Single substitutions in a nanobody designed against HspQ

The target is the heat shock protein HspQ from Pseudomonadota: MQYRQAKYAIGQIVQHRYLGYRGVIVDVDYAYALDQAVLNEVNANLSNEGKPPLEADQPFYVILSGDTQDHLYISEVNLRDYDDFLDVDHEEIPQYFQSVEQGHYVPKFSVH

The starting binder is a nanobody (VHH): QVQLVESGGGLVQVGGSLRLSCVVSGSIFDFGSVGWYRQAPGKRREMVADITTGGSPRYAGSVKGRFTISRDNAKKTSYLQMNNVKPEDTGVYYCRLLSFLAYWGQGTQVTVSS

In silico complex, binder last:
């Protein structure tokens, strides 16, 4: 079995380890799935700061953040658990989740 | 390398108009929201407006109805149209791209004079 494990689940509230923004996970890519040129640009800045690159071979998460009303695409290494039960205020929440229960968003079930 | 460069700042009379630009290097622009922030001397940096990757804007209450944020993905540029400016709009205006990380420009000065 060659499945990558993701540390965080859809509906989980997480926080950006360095920026402090928090949000709810709506999707996961088990490895980097966007344009490689974009990752190279990010890693050039990290190198200039003396920091290690973001590895493509890790999960990347699509996150709804209350701070921006946008989707964020964040690597697993840059996330941490968020233990506060403060809800995420994002207008797209009802498109993905049917309810929130004790700080965890319950996904809508989609069967086709 | 990701870089943000603001331009268009300067001196503007009360009630006048000014358009700020923020050019972002690289394709990361297409994957990040853009925010405009301002800082007056002795005050905290405050959000003025932001705009999602899909073009949905938000505004601080103090500028709503007077300022318009937009983005042109082909030019990798965000614009802040400032109309009917007031003395309290004076400050250094910063562009921010929020994507994988946060990226900031160096700022452009706006001074509103009577």
């Amino acid at each position: 079995m060659q499945y990558r494990q993701a540390k965080y689940a859809i509906g989980q509230i997480v926080q950006h380890r360095y920026l402090g923004y928090r949000g709810v996970i709506v999707d996961v890519d088990y490895a980097y799935a966007l344009d490689q040129a974009v990752l190279n640009e990010v890693n050039a800045n990290l190198s200039n700061e003396g920091k290690p690159p973001l590895e493509a071979d890790q999960p990347f998460y699509v996150i709804l953040s209350g701070d921006t009303q946008d989707h964020l695409y964040i690597s697993e290494v840059n996330l941490r658990d968020y233990d506060d039960f403060l809800d995420v205020d994002h207008e797209e929440i009802p498109q993905y989740f049917q309810s929130v229960e004790q700080g965890h968003y319950v996904p809508k079930f989609s069967v086709h | 390398q990701v870089q943000l460069v603001e331009s268009g700042g300067g001196l503007v009379q009360v009630g006048g108009s000014l358009r700020l630009s923020c050019v972002v290097s690289g394709s990361i622009f297409d994957f990040g929201s853009v925010g405009w922030y301002r800082q007056a001397p002795g005050k905290r940096r405050e959000m003025v407006a932001d705009i999602t990757t899909g073009g949905s804007p938000r505004y601080a209450g103090s500028v709503k109805g007077r300022f318009t944020i937009s983005r042109d993905n082909a030019k990798k540029t965000s614009y802040l149209q400032m109309n009917n400016v007031k003395p309290e709009d004076t400050g250094v205006y910063y562009c921010r791209l929020l994507s994988f990380l946060a990226y900031w420009g160096q700022g452009t000065q706006v001074t509103v004079s009577s």

Residues are numbered sequentially along each chain, not by an antibody scheme. All structures and outcomes are computed, and none rests on a binding measurement.

The site on the target spans a helical face (V38, E41, V42, N45, L46), strand residues including Y21, F60, L72 and Y73, and a polar loop from D67 to D70. The nanobody's N-terminus and CDR1 lie along the helical face, CDR2 meets the polar loop, and CDR3 lies against mostly hydrophobic side chains. Each candidate carries one substitution in the template, meaning the best design so far, and is compared with it.

(1) L101→I alters a CDR3 leucine that rests against target L46. The substitution is predicted to be strongly deleterious, and the candidate has no reliable binding pose. Isoleucine is as hydrophobic as leucine but branches next to the backbone, which may disturb the loop or prevent it from reaching L46.

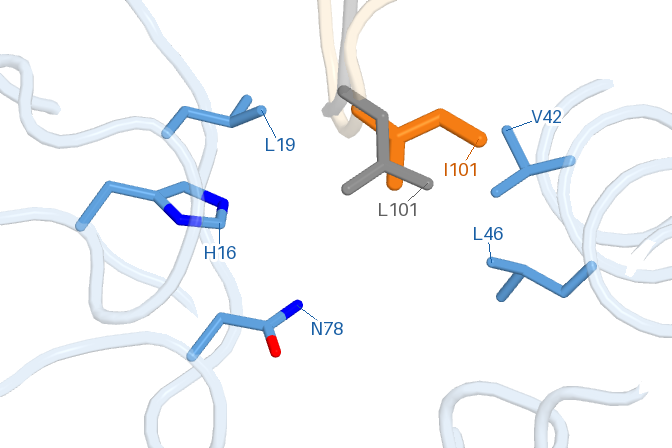
L101→I near target H16, L19, V42, L46 and N78, with the old side chain in gray, the new one in orange and target residues in blue. Each close-up shows one of several predicted models, with close polar atoms joined by dashes; only those that persist from model to model count as bonds in the text.

(2) L101→F replaces the same leucine, whose only packing partner is target L46. This candidate comes out ahead in the prediction and becomes the template. The ring keeps L46 and adds target H16, V42, L54 and N78, although the binder's F100 loses contact with target L34. Phenylalanine probably fills a hollow that leucine only partly occupies, without crowding the backbone.

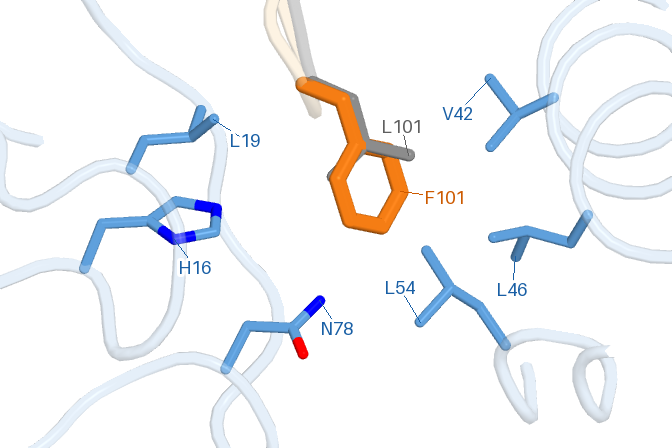
L101→F among target H16, L19, V42, L46, L54 and N78.

(3) F31→L changes a CDR1 residue lying against target V38. It is predicted to be beneficial and is carried forward. Leucine contacts target L34 as well as V38, a reasonable match for two aliphatic side chains. However, the backbones of binder S27 and I28 lose their hydrogen bonds to target E41, and binder T52 leaves target Q69, so the contacts do not fully explain the gain.

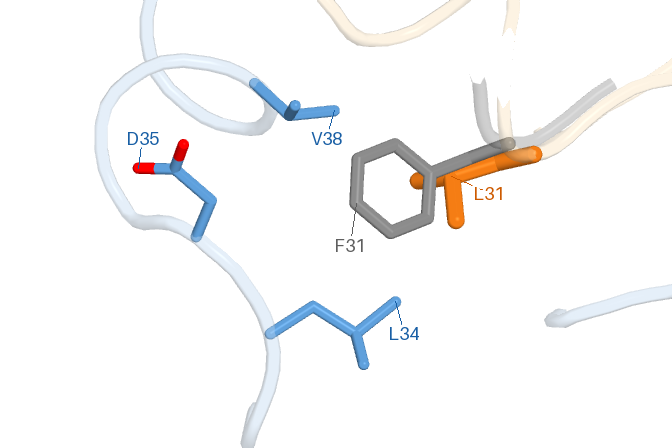
F31→L beside target L34, D35 and V38.

(4) F100→Y adds a hydroxyl to a CDR3 ring surrounded by target Y32, V38, V42, F60 and Y73, at a position whose backbone hydrogen-bonds to target H16. The candidate falls far behind in the prediction, with no dependable pose. This largely hydrophobic pocket probably offers the hydroxyl neither room nor a partner to replace the water it gives up.

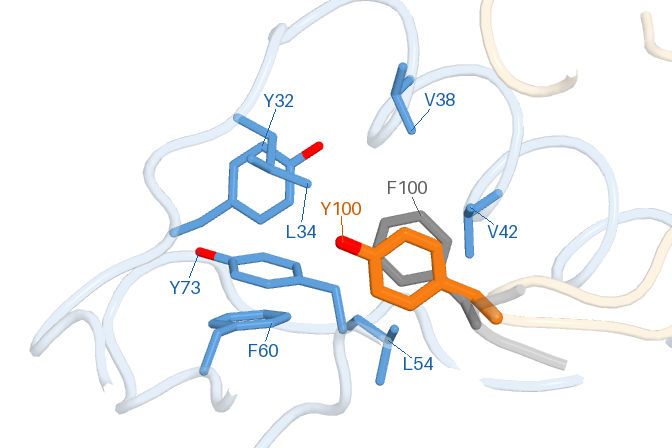
F100→Y among target Y32, L34, V38, V42, F60 and Y73.

(5) T52→S removes a methyl group from a CDR2 residue in contact with target D70. The predicted effect is deleterious. Serine only grazes target Q69 and D70, and binder L31, R58 and F100 lose their contacts with target L34, T68 and H16, respectively. The CDR1 hydrogen bonds to target E41 return and binder S33 gains one to target T68, but these do not compensate. The methyl may help seat CDR2 against the polar loop.

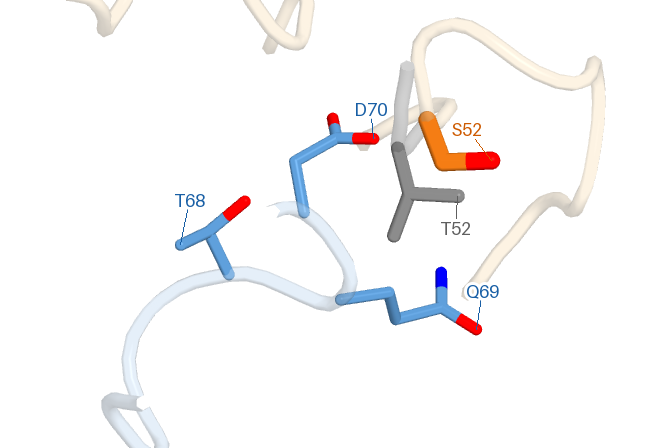
T52→S next to target T68, Q69 and D70.

(6) S99→N concerns a CDR3 serine that just brushes target L72 and I74. The candidate comes out ahead in the prediction and is the new template. Asparagine hydrogen-bonds to the backbone of target Y73, and the longer reach of its amide is the likely advantage. The CDR1 bonds to target E41 and the bond from binder S33 to target T68 also appear, though they did so in candidate 5 without a net benefit. Binder Q1, L31 and R58 lose their packing against target N45, L34 and T68, respectively.

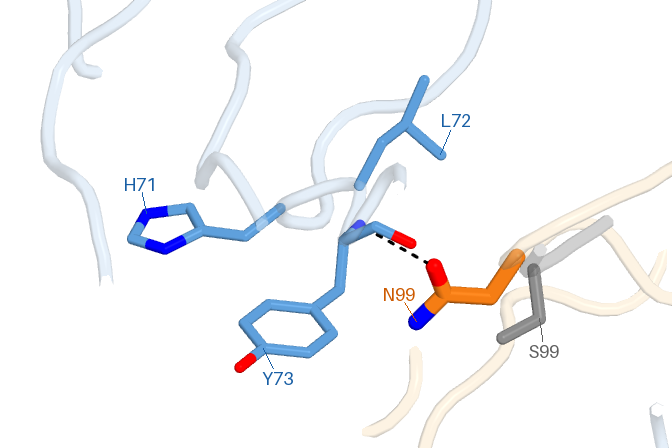
S99→N beside target H71, L72 and Y73.

(7) D50→G removes a CDR2 side chain that has only marginal contact with target D67. It is predicted to be strongly deleterious, and no convincing complex forms in the model. So slight a contact does not explain the result. The aspartate may support the nanobody's own structure, or glycine may make the backbone too flexible.

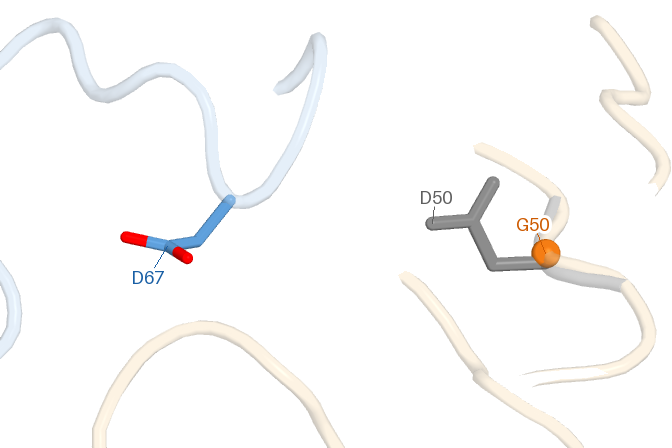
D50→G laid onto the template's pose, near target D67.

(8) S33→D replaces the CDR1 serine that hydrogen-bonds to target T68. In the prediction this candidate is far behind, and its placement on the target is uncertain. The position probably needs a small, neutral group close to the polar loop. Aspartate is larger and charged, and it cannot donate a hydrogen bond as the hydroxyl can.

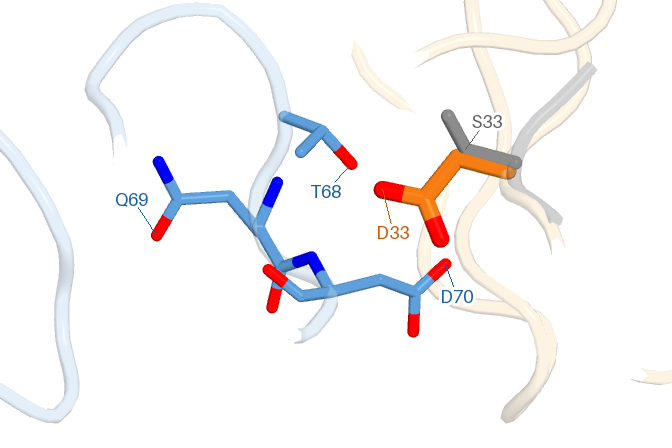
S33→D laid onto the template's pose, near target T68, Q69 and D70.

(9) L98→F enlarges a CDR3 residue set among target Y21, D67, T68 and L72. A strongly deleterious effect is predicted, with no trustworthy pose. Leucine appears to fill this space already, so the exchange that helps at binder position 101 probably forces the surfaces apart here.

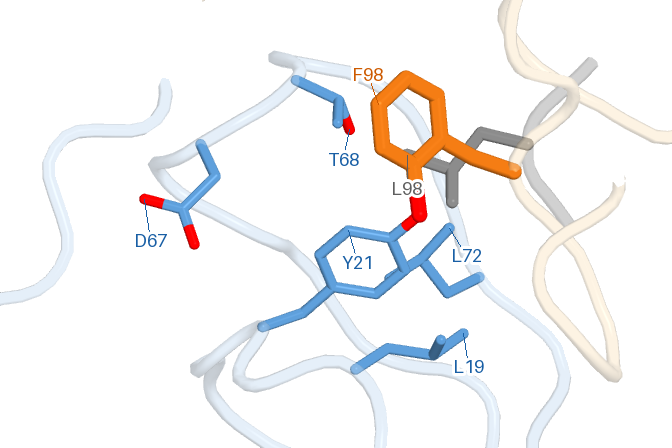
L98→F among target L19, Y21, D67, T68 and L72.

(10) T53→F changes a CDR2 threonine that lies against target D70 and hydrogen-bonds to it through both backbone and side chain. The candidate comes out far behind in the prediction and lacks a well-defined binding mode. Phenylalanine has no hydroxyl to offer the aspartate, and its bulk may also push the backbone out of bonding range.

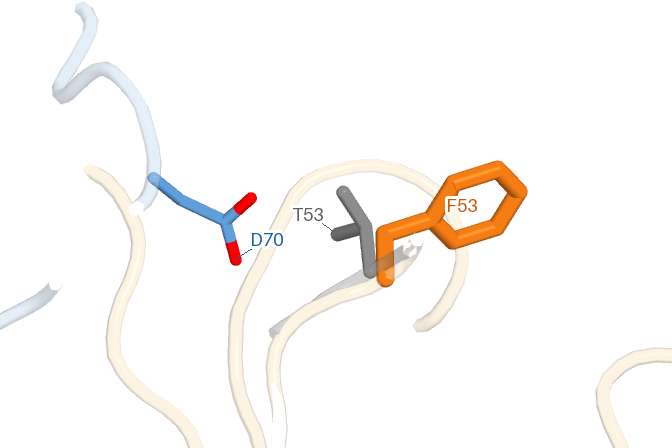
T53→F laid onto the template's pose, near target D70.

(11) S27→R alters a CDR1 residue whose backbone hydrogen-bonds to target E41. The substitution is predicted to be neutral and is not retained. Arginine preserves the backbone bond and adds a salt bridge to target D35. That ion pair is probably exposed to water, where its gain may be offset by the cost of ordering a long side chain.

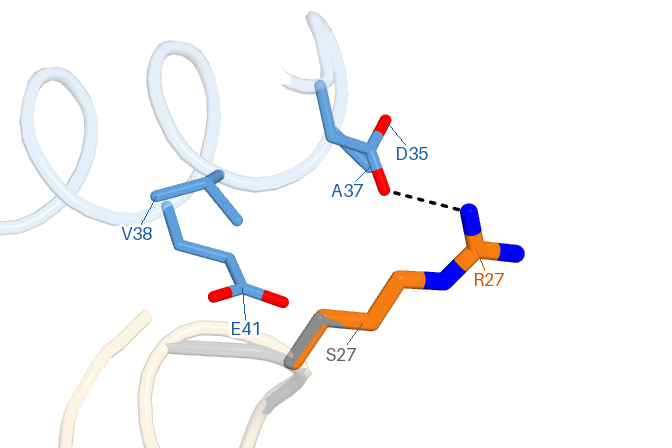
S27→R near target D35, A37, V38 and E41.

(12) R58→S shortens a CDR2 arginine that leans on target Q69. The prediction puts the candidate level with the template, which stays unchanged. Serine makes no lasting contact with the target, suggesting that the arginine's contact is peripheral and contributes little.

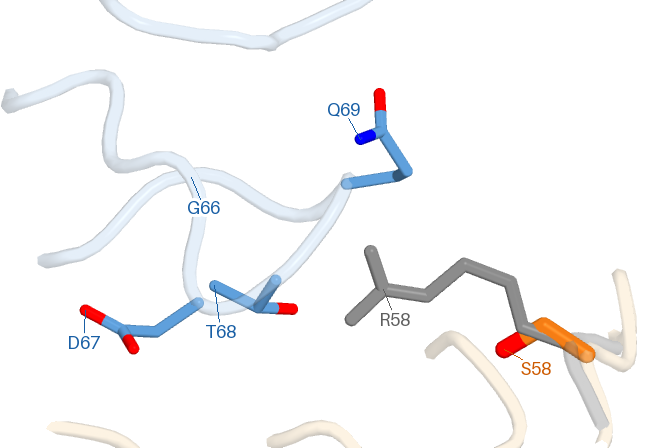
R58→S near target G66, D67, T68 and Q69.

(13) L31→Y returns an aromatic ring to the CDR1 position where leucine now touches target V38. The predicted effect is neutral, and leucine stays. Tyrosine contacts target L34, D35 and V38, but the wider coverage brings no advantage. Because tyrosine is tolerated, ring size alone cannot explain why leucine outperforms the original phenylalanine.

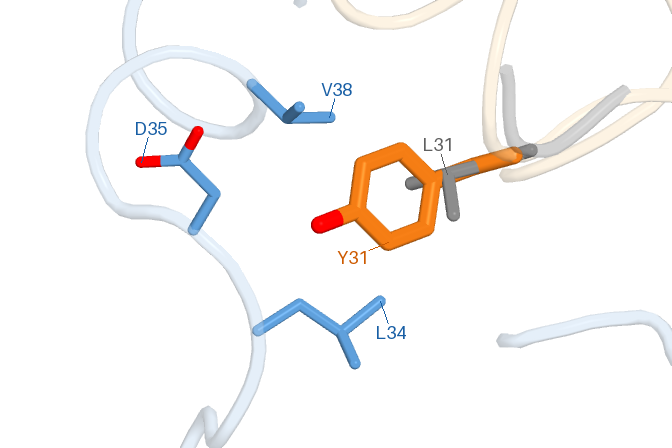
L31→Y beside target L34, D35 and V38.

(14) T53→Y puts a hydroxyl-bearing ring in place of the threonine that is doubly hydrogen-bonded to target D70. It is predicted to be strongly deleterious, and the model finds no credible pose. Tyrosine's hydroxyl lies much farther from the backbone than threonine's, so it is unlikely to reproduce the compact hold on D70.

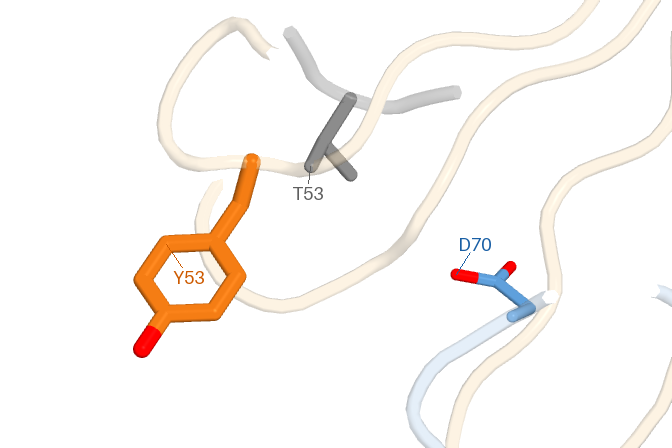
T53→Y near target D70.

(15) R96→S truncates a CDR3 arginine that hydrogen-bonds to target Y21 in the starting design but only skims Y21 and D67 in the template. The candidate trails far behind in the prediction, without a settled pose. Direct contacts do not account for this. The arginine may shape CDR3 or balance the negative charge of binder D50 and target D67.

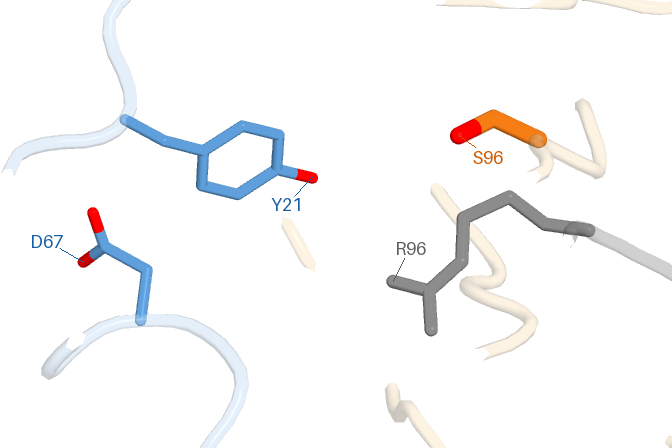
R96→S near target Y21 and D67.

(16) S33→K places a long, positive side chain where serine hydrogen-bonds to target T68. The predicted outcome is strongly deleterious, and the candidate cannot be placed reliably. Lysine might seem suited to an acidic loop, but both charges now fare badly here, which points to limited space or a need for the serine hydroxyl.

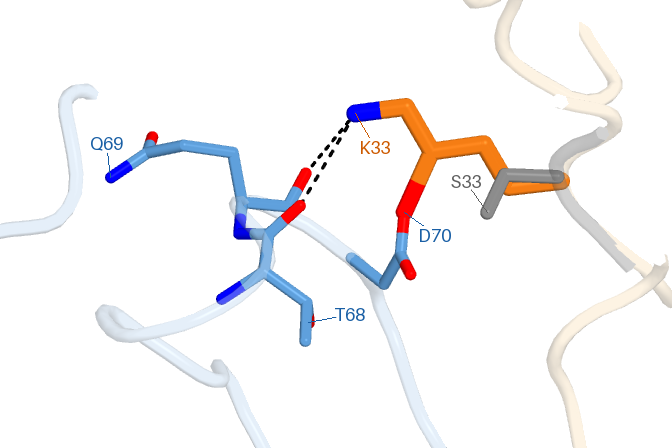
S33→K near target T68, Q69 and D70.

(17) N99→D converts the amide that hydrogen-bonds to the backbone of target Y73 into a carboxylate. This candidate comes out far behind in the prediction, with no secure pose. The two side chains are almost the same shape, so chemistry is the likely cause. Aspartate cannot donate to a backbone carbonyl, and it brings a charge that is costly to bury.

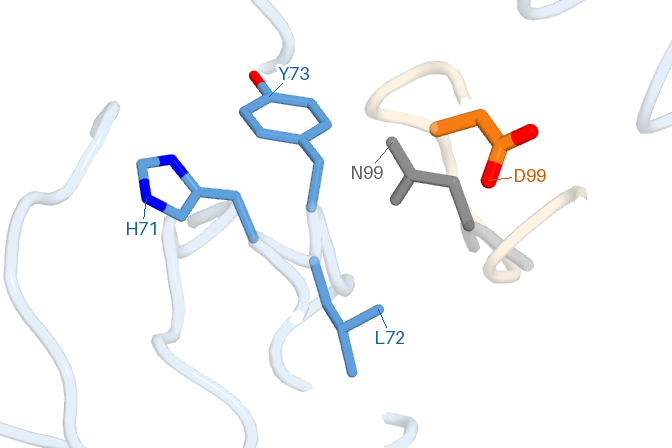
N99→D beside target H71, L72 and Y73.

(18) T53→R offers a positive side chain in place of the threonine that packs against and hydrogen-bonds to target D70. The substitution is predicted to be strongly deleterious. Arginine makes only glancing contact with target D70 and H71, both hydrogen bonds disappear, and binder Y103 loses contact with target N45. As with the two aromatic replacements, the likely problem is the loss of threonine's close fit, which opposite charge does not make up for.

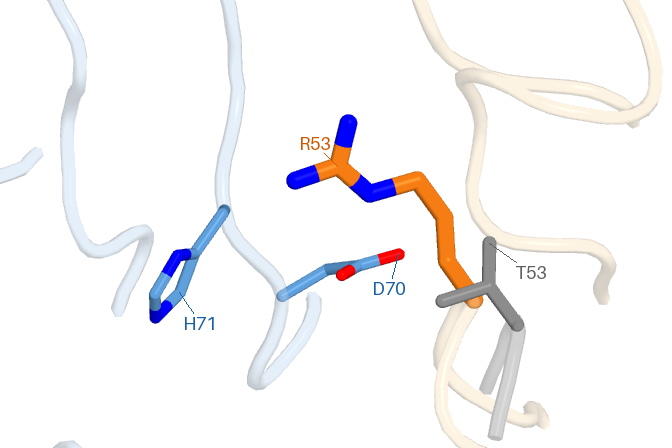
T53→R near target D70 and H71.

The best design is candidate 6, which carries F31→L/S99→N/L101→F. It comes out far ahead of the starting nanobody in the prediction, and its interface is modelled with confidence.

Its sequence is: QVQLVESGGGLVQVGGSLRLSCVVSGSIFDLGSVGWYRQAPGKRREMVADITTGGSPRYAGSVKGRFTISRDNAKKTSYLQMNNVKPEDTGVYYCRLLNFFAYWGQGTQVTVSS

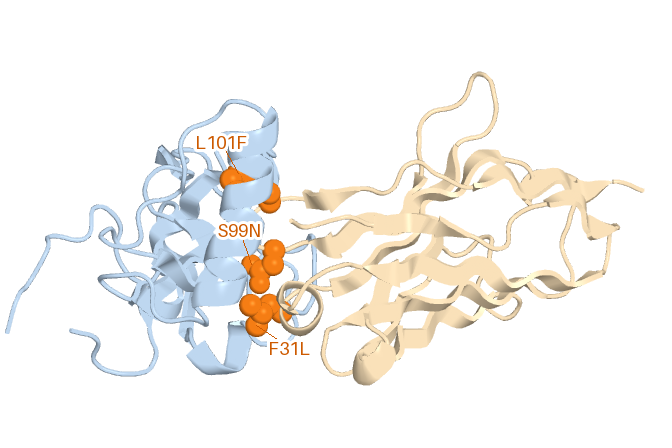
The final complex, with the target in pale blue, the binder in pale orange and the side chains that differ from the start as orange spheres.

Against HspQ, the predictions favor a closely fitted, mostly hydrophobic CDR3. Binder position 98 suits leucine against target Y21 and L72, position 100 suits phenylalanine among target Y32, V38, V42 and Y73, and position 101 suits phenylalanine among target H16, V42, L46 and L54. Between them, a neutral amide at position 99 reaches the backbone of target Y73. A ring at 98, a charge at 99 such as aspartate's, a ring hydroxyl at 100 and isoleucine's early branching at 101 are all disfavored.

At the target's D67 to D70 loop, the predictions favor small hydroxyl side chains: binder S33 for T68, and binder T52 and T53 for D70. Charges at 33, bulky residues at 53 and trimming of T52 are best avoided. Binder D50 and R96 appear worth keeping despite their faint target contacts. The edges are more tolerant, with leucine or tyrosine serving at binder position 31 beside target V38, and serine or arginine at positions 27 and 58 making no clear predicted difference.